# A nanobody against a leucine patch on HPr

A leucine on one helix of the target sat at the centre of this site, with side chains from all three CDRs of the starting nanobody gathered around it. The target was the phosphocarrier protein HPr from Actinomycetota, and the binder a VHH of 119 residues. Every structure and every verdict on binding here came from computation, not experiment.

Target sequence: MISKNMVVQAGVGLHARPAAEFSQIAAAAPCEVLVGRIGGAQVKANSPLRLLTLKIKQGEEITVSLNTDDNALAQSLFEKLSTALVDK

Starting nanobody: EVQLVESGGGVVQPGGSLRLSCAASGSTIRNAYLAWYRQAPGKQRELVALIAPDGESYSADSVKGRFTISRVNAKDTVYLQMNSLRPEDTALYYCYMFRIRRGEGYDYWGQGTLVTVSS

This is the structural model for those sequences.
């Protein structure tokens, strides 16, 4: 399990387009992706509805956890996932 | 027992409209997150639209501007208004509900309603 903290910079927070895109990337990933508040319980990120339940606002930090030991895969996934968290 | 029952599917010409309904029994939808998914033959199930308890909603890019999700909590029903239908919208449409109770999440799926868009 490889984890990284990320800031949700998108104006709407982890809602709407950011939630849909993040969950789409997570659903396509070759490993399970979990998301939660710092130190909080995590939810499966492959559903945008689960992400909405976290109620993450702009500027808040999340922990993203990848169920893999592959550091190269993890870095690639973290980069892709972070693109959903910014305004486009 | 919580059940989701979809209705309103059918055969329609390109450019036509349909309204899908999903009635929940055994649970109120008041505090639930609702979505419509669809699955075409040979494809993965994909998100079409979602709606939160507060009414926040989202539609996938492929249906944006054509499909509208809505909810009527008093009827425990969620709807999908589908306008300007295209052949590529042909799929089995599923209602999905996600609810948290006492800190635990519960997923519910309907059986699906078939939408066919053809000449």
């Amino acid at each position: 399990m490889i984890s990284k903290n990320m800031v949700v910079q998108a104006g709407v927070g982890l809602h709407a387009r950011p939630a849909a895109e993040f969950s789409q990337i997570a659903a396509a990933a070759p490993c399970e992706v979990l998301v939660g508040r710092i130190g909080g319980a995590q939810v499966k990120a492959n559903s945008p509805l689960r992400l909405l339940t976290l109620k993450i606002k702009q500027g808040e930090e999340i922990t993203v956890s990848l169920n893999t030991d592959d550091n190269a895969l993890a870095q690639s996934l973290f980069e892709k996932l972070s693109t959903a968290l910014v305004d486009k | 027992e919580v059940q989701l029952v979809e209705s309103g599917g059918g055969v329609v010409q390109p450019g036509g409209s349909l309204r899908l309904s999903c009635a929940a029994s055994g649970s109120t939808i008041r505090n639930a997150y609702l979505a419509w998914y669809r699955q075409a033959p040979g494809k993965q199930r994909e998100l079409v639209a979602l709606i939160a308890p507060d009414g926040e909603s989202y539609s996938a890019d492929s249906v944006k501007g054509r499909f509208t999700i809505s909810r009527v909590n008093a009827k425990d029903t969620v709807y999908l208004q589908m306008n300007s239908l295209r052949p590529e919208d042909t799929a089995l449409y599923y209602c999905y509900m996600f609810r948290i109770r006492r800190g635990e999440g519960y997923d519910y799926w309907g059986q699906g309603t078939l939408v066919t868009v053809s000449s």

Numbering runs sequentially along each chain and follows no antibody scheme. The central leucine was HPr's Leu49, flanked by Pro48, Arg50, Leu52 and Thr53, while His15, Ala16, Arg17 and Ala20 formed a neighbouring patch. Each round made one edit to the reference, meaning the best design up to that point.

## The surface around HPr's Leu49 and His15

Round 1 put methionine in place of Tyr33 in CDR1, and the predicted effect on binding was unfavorable. The tyrosine had lain across HPr's Leu49, Leu52 and Thr53, whereas the variant could not be placed with confidence. A flexible chain was probably a poor substitute for a broad, rigid ring.

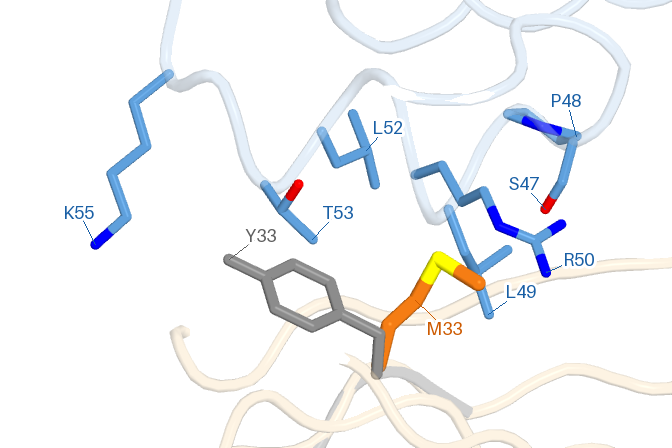
Methionine (orange) in place of Tyr33 (gray), laid onto the earlier pose, with HPr residues including Leu49, Leu52 and Thr53 in blue. Only one of the repeated predictions is pictured each time, with dashes for its possible hydrogen bonds; the discussion ignores those that don't recur across predictions.

In round 2, the binder bearing arginine in place of Phe98 was predicted to hold the target less well than the reference. This CDR3 phenylalanine had rested against HPr's Leu49, Arg50 and Thr53, and no reliable pose emerged with arginine. A positive charge would plausibly be unwelcome between a leucine and another arginine.

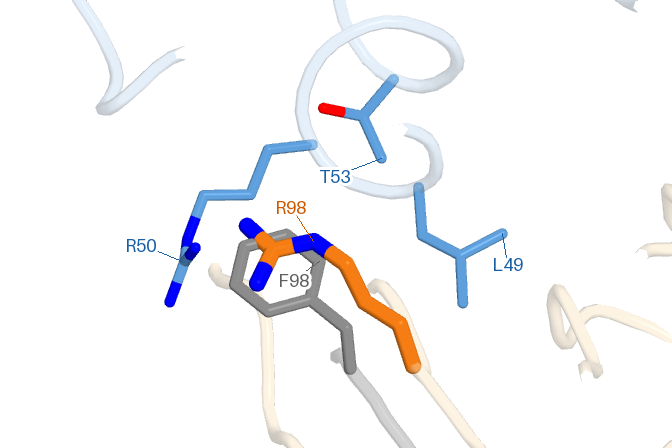
Arginine in place of Phe98, with HPr's Leu49, Arg50 and Thr53.

Taken on its own, isoleucine in place of Glu56 appeared neutral for modelled binding in round 3, and it was not kept. The CDR2 glutamate had leaned on HPr's His15 and hydrogen-bonded to it, while isoleucine found no lasting partner. That bond seemed to be worth little, as is common where water can compete for polar groups.

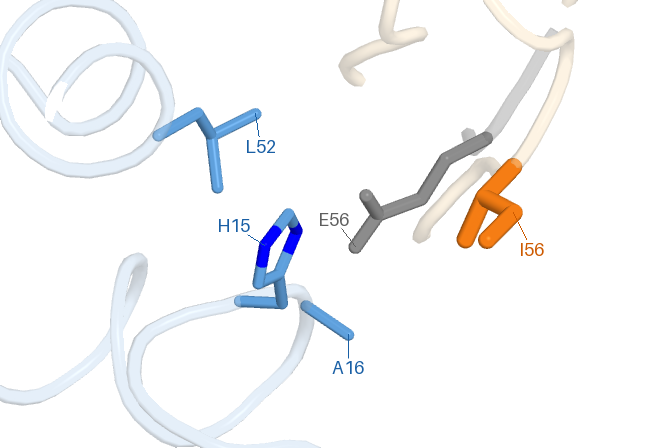
Isoleucine in place of Glu56, with HPr's His15, Ala16 and Leu52.

Aspartate in place of Tyr96, in round 4, was predicted to reduce affinity relative to the reference. The CDR3 tyrosine had touched HPr's Leu49, and the aspartate variant had no dependable docking arrangement. The likely cost was bringing a carboxylate, which needs water or a polar partner, up to a hydrophobic side chain.

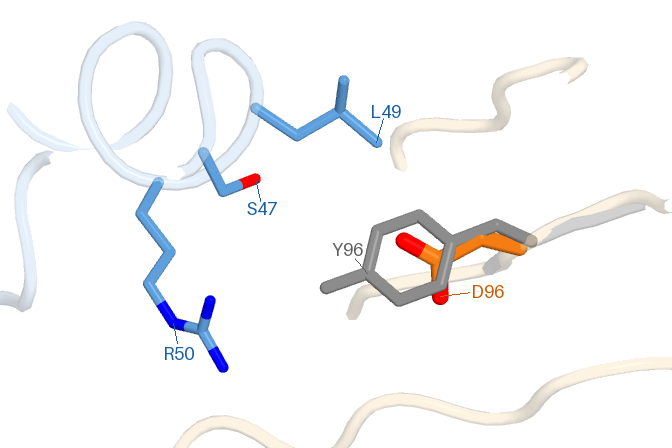
Aspartate in place of Tyr96, laid onto the earlier pose, with HPr's Ser47, Leu49 and Arg50.

Compared with the reference, the round 5 binder carrying leucine in place of Phe98 showed a large gain in predicted affinity. Leucine kept the contacts with HPr's Leu49 and Arg50 and gave up the one with Thr53. The contacts alone did not explain the gain, though a smaller aliphatic group may have nested against Leu49 more comfortably than the ring. This design became the reference.

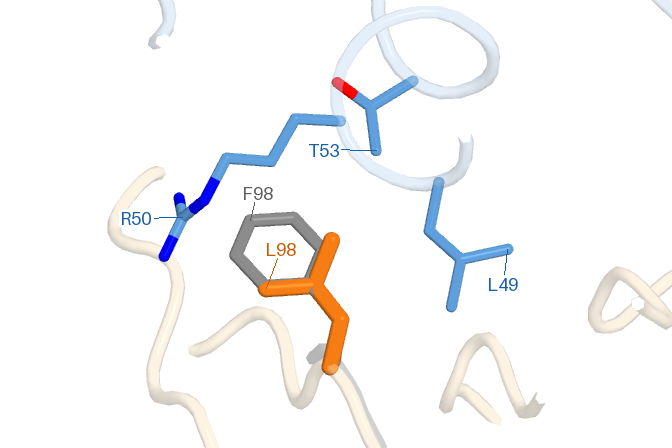
Leucine in place of Phe98, with HPr's Leu49, Arg50 and Thr53.

Round 6 put alanine in place of Leu98, with a strongly unfavorable effect on computed binding. Where leucine had fitted against HPr's Leu49 and Arg50, alanine left the complex without a convincing pose. Together with the phenylalanine and arginine results, this suggested a space suited to a medium-sized hydrophobic group, which a methyl could not fill.

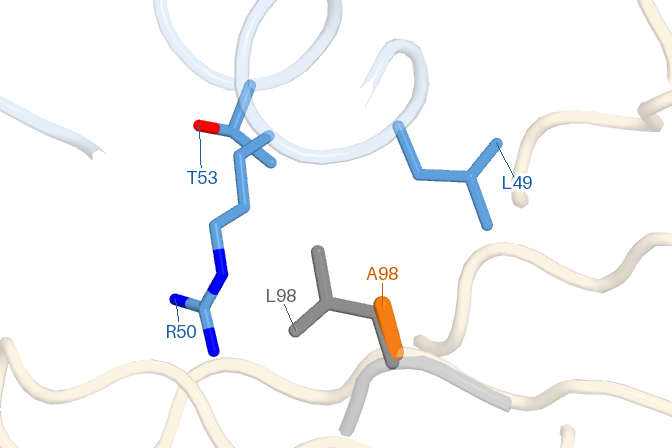
Alanine in place of Leu98, laid onto the earlier pose, with HPr's Leu49, Arg50 and Thr53.

## CDR2, between HPr's Ala16 and Leu52

In round 7, the binder with methionine in place of Ala52 was expected to stick far less well than the reference. Alanine had only grazed HPr's Leu52, and methionine pressed against it. However, the binder's Leu50 lost its contact with HPr's Pro48, and its Glu56 came away from His15. Since the His15 contact had seemed dispensable, the likelier problem was that the extra bulk shifted the seating of CDR2 as a whole.

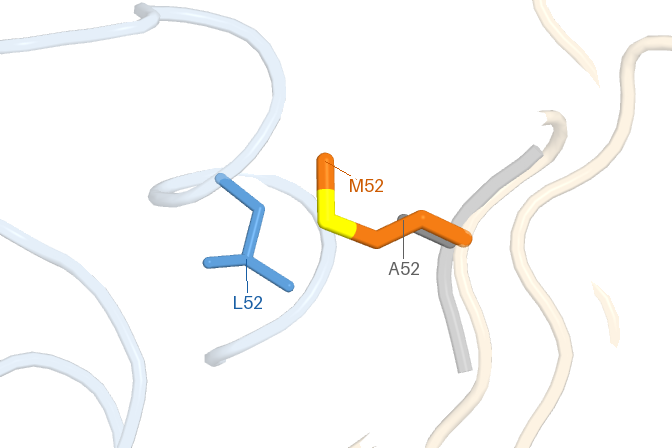
Methionine in place of the binder's Ala52, with HPr's Leu52.

By itself, leucine in place of Tyr58 appeared to weigh heavily against binding in the round 8 prediction. The tyrosine had covered HPr's Ala16, Arg17 and Ala20, and the variant could not be docked with any certainty. Hydrophobicity alone was apparently insufficient on this patch, where two small alanines could leave room for a ring to lie flat.

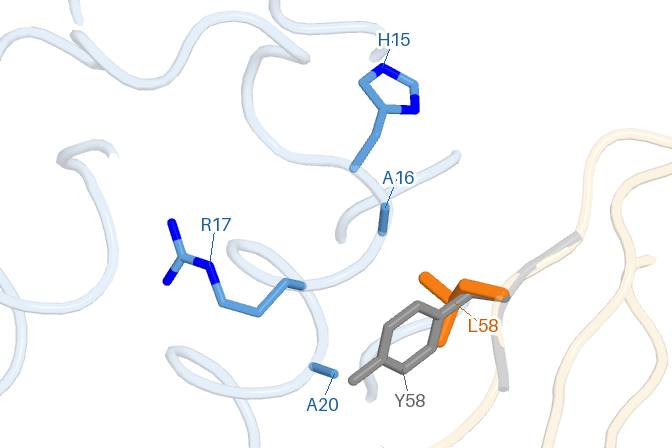
Leucine in place of Tyr58, laid onto the earlier pose, with HPr's His15, Ala16, Arg17 and Ala20.

Tyrosine in place of the binder's Leu50, in round 9, was predicted to enhance affinity over the reference. Leucine had contacted HPr's Pro48, Leu49 and Leu52. Tyrosine let go of Pro48 but kept both leucines, and it reached Ala16, packing against it and hydrogen-bonding to its backbone. One side chain now joined the two patches of the site, which probably accounted for the gain. The edit was carried forward alongside Leu98.

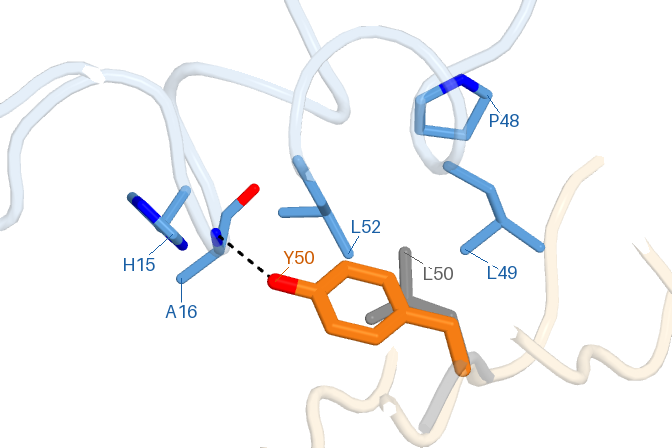
Tyrosine in place of Leu50, with HPr's His15, Ala16, Pro48, Leu49 and Leu52.

Round 10 put alanine in place of Tyr50, and the computed effect on binding was severely unfavorable. No trustworthy pose remained. A methyl group presumably could neither cover HPr's Leu49 and Leu52 nor reach Ala16, and it offered no hydrogen bond.

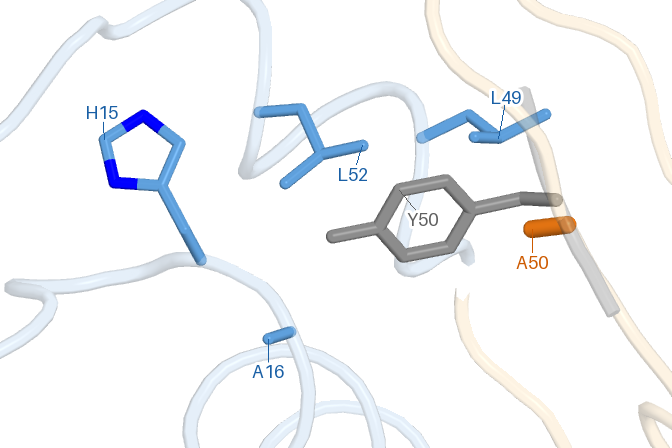
Alanine in place of Tyr50, with HPr's His15, Ala16, Leu49 and Leu52.

The round 11 binder, bearing histidine in place of Tyr58, was modelled as holding the target less well than the reference. Histidine stayed on HPr's Ala16 but lost Arg17 and Ala20. The penalty was milder than with leucine, consistent with a small aromatic ring doing part of the work of a larger one.

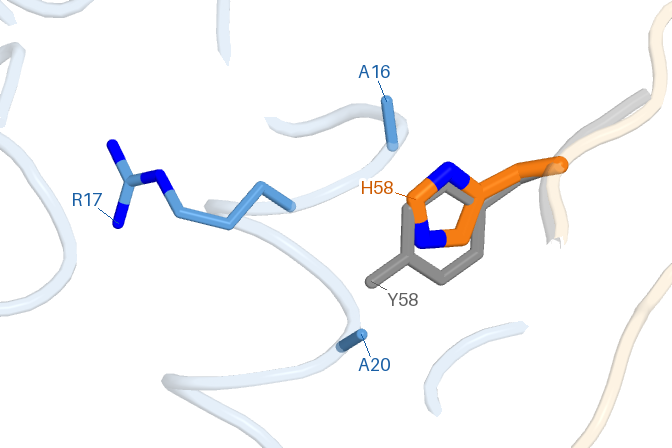
Histidine in place of Tyr58, with HPr's Ala16, Arg17 and Ala20.

## Across the site, from HPr's Arg50 to Arg17

In round 12, tryptophan in place of Asp107 appeared on its own to disfavor predicted binding strongly. The CDR3 aspartate had formed a salt bridge with HPr's Arg50, and tryptophan merely lay against that residue. An indole can stack on a guanidinium group, but here the contact seemed a poor exchange for the charge pair, and the added bulk may also have hurt.

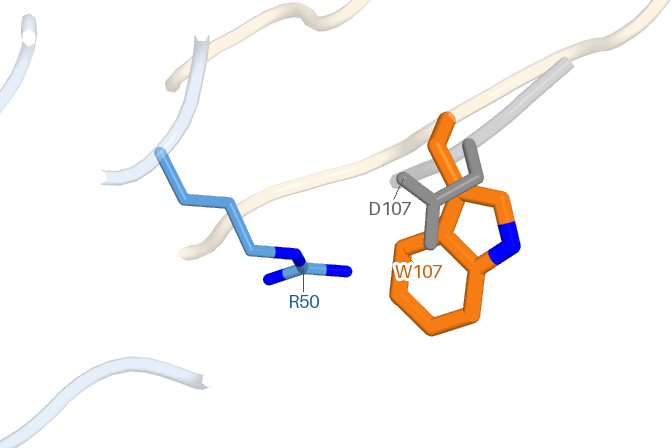
Tryptophan in place of Asp107, with HPr's Arg50.

Threonine in place of the binder's Tyr50, in round 13, was predicted to lower affinity against the reference. Threonine retained HPr's Leu49 but lost Leu52 and Ala16, including the backbone hydrogen bond, so its hydroxyl apparently sat on too short a stalk. The binder's Ala35 picked up a contact with Leu49, which may have helped make this less damaging than alanine.

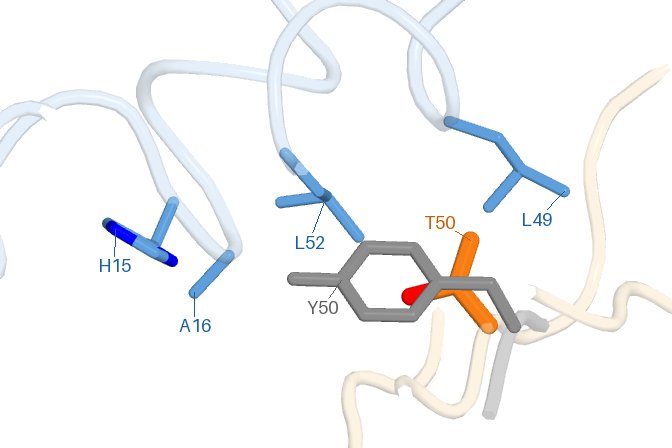
Threonine in place of Tyr50, with HPr's His15, Ala16, Leu49 and Leu52.

Next to the reference, the round 14 binder carrying arginine in place of Tyr58 showed a large loss of computed affinity. Arginine still touched HPr's Ala16 and Arg17 but no longer Ala20, and it brought two positive charges close together. With leucine and histidine also falling short, the simplest reading was that this patch preferred a large, neutral aromatic ring.

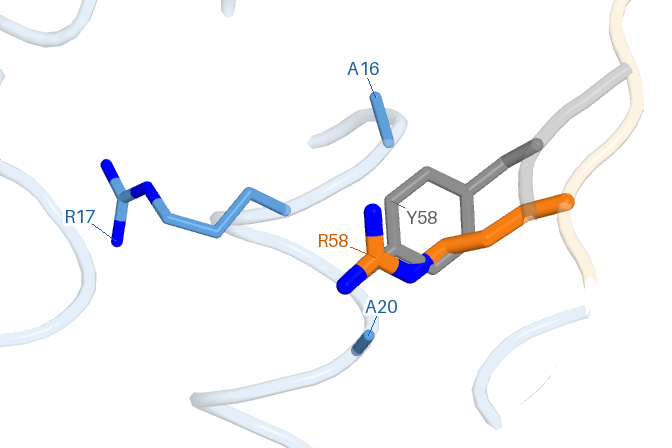
Arginine in place of Tyr58, with HPr's Ala16, Arg17 and Ala20.

## CDR1 and CDR3 along HPr's Leu49 helix

Round 15 put valine in place of Tyr33, and the predicted effect on binding was strongly unfavorable. Valine kept HPr's Leu49 but fell short of Leu52 and Thr53. As with methionine, being hydrophobic did not suffice, and the position seemed to need a ring broad enough to span neighbouring turns of the helix.

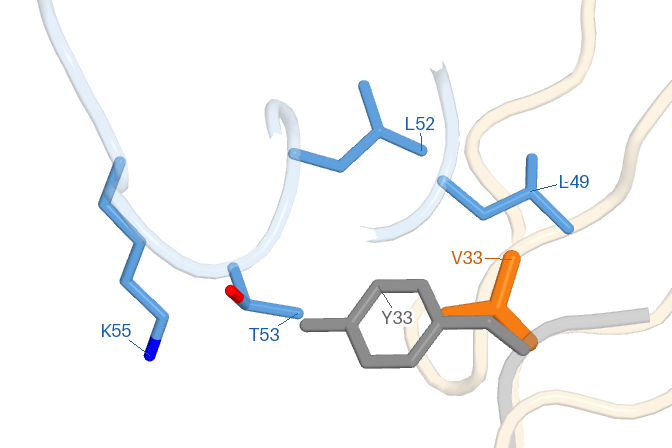
Valine in place of Tyr33, with HPr's Leu49, Leu52, Thr53 and Lys55.

In round 16, the binder bearing methionine in place of Leu34 was predicted to stick about as well as the reference, which stayed unchanged. Both residues only brushed HPr's Leu49. This position usually points into the core of a nanobody, so a conservative swap would probably leave the binding surface much as it was.

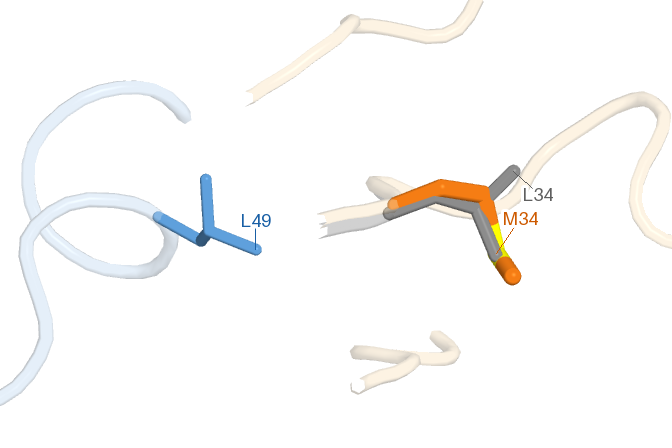
Methionine in place of Leu34, with HPr's Leu49.

Taken alone, serine in place of Tyr96 appeared to favor modelled binding in round 17. Serine scarcely reached HPr's Leu49, on which the tyrosine had rested, but contacts formed elsewhere. The binder's Ala35 met Leu49, and in its framework Tyr37 settled on HPr's Pro48 and Gln44 hydrogen-bonded to HPr's Gln24.

Removing the ring may have let the framework draw closer. Aspartate had also been small, so the difference plausibly lay in its charge, although it had been tried on an earlier reference. The serine was carried forward with Tyr50 and Leu98.

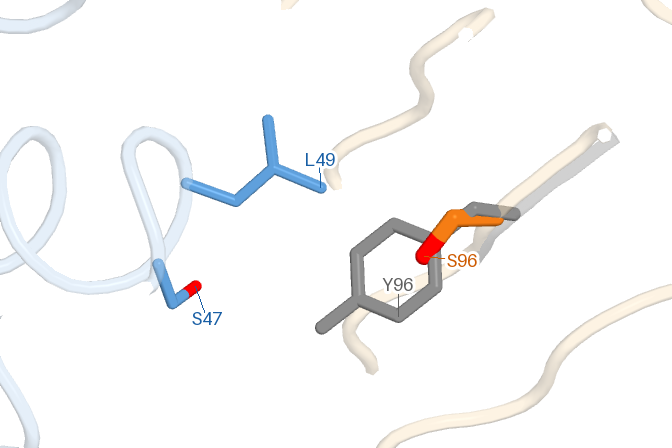
Serine in place of Tyr96, with HPr's Ser47 and Leu49.

## Opposite HPr's Leu52 and Arg50

Arginine in place of the binder's Tyr50, in round 18, was predicted to reduce affinity sharply from that of the reference. Tyrosine had linked HPr's Ala16 with Leu49 and Leu52, and the arginine variant yielded no credible pose. Arginine had both length and hydrogen-bond donors, so the trouble was probably a charge sitting where a neutral ring had covered two leucines.

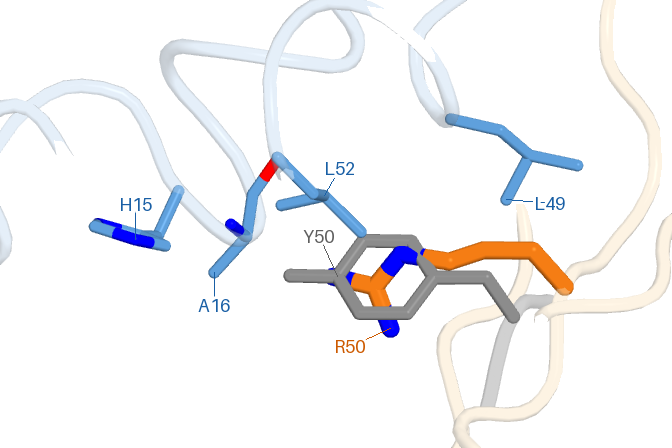
Arginine in place of the binder's Tyr50, with HPr's His15, Ala16, Leu49 and Leu52.

Against the reference, the round 19 binder carrying leucine in place of Gly105 showed essentially no change in predicted affinity. The backbone of this CDR3 glycine had hydrogen-bonded to HPr's Arg50, and leucine replaced that bond with packing against the same residue. The exchange seemed roughly even, and the glycine stayed.

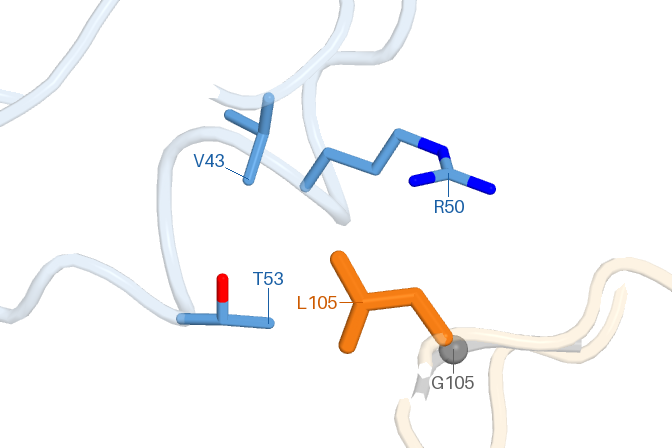
Leucine in place of Gly105, with HPr's Val43, Arg50 and Thr53.

## The whole interface

The best design was the one from round 17, with tyrosine in place of Leu50, serine in place of Tyr96 and leucine in place of Phe98. It was predicted to bind far better than the starting nanobody, and its interface was modelled with confidence.

Final nanobody: EVQLVESGGGVVQPGGSLRLSCAASGSTIRNAYLAWYRQAPGKQRELVAYIAPDGESYSADSVKGRFTISRVNAKDTVYLQMNSLRPEDTALYYCSMLRIRRGEGYDYWGQGTLVTVSS

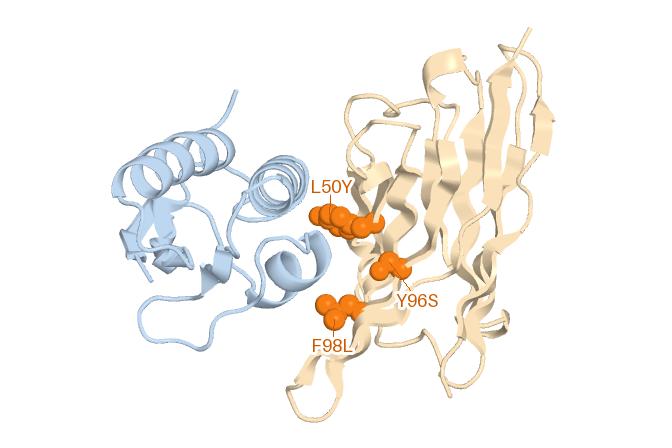
The final complex, with HPr in pale blue, the nanobody in pale orange and the changed side chains Tyr50, Ser96 and Leu98 as orange spheres.

The predictions favored a binder that surrounded HPr's Leu49 with uncharged side chains of well-matched size. That meant a broad ring at binder position 33, a medium aliphatic group such as leucine at 98, and a tyrosine at 50 that could cover HPr's Leu49 and Leu52 while bonding to the backbone of Ala16. On the flanks, they favored another tyrosine at 58, over HPr's Ala16, Arg17 and Ala20, and an aspartate at 107 paired with HPr's Arg50.

Small residues were preferred at binder positions 52 and 96. With alanine and serine there, the framework also took part: Tyr37 and Leu47 lay against HPr's Pro48, while Gln44 and the backbone of Arg45 hydrogen-bonded to HPr's Gln24. Binder positions 34, 56 and 105 each tolerated the one substitute tried.

The predictions argued against arginine at binder positions 50, 58 and 98, aspartate at 96, added bulk at 52, and trading the salt bridge at 107 for a large ring. They also disfavored shrinking Tyr33, Tyr50 or Tyr58, or cutting Leu98 back to alanine.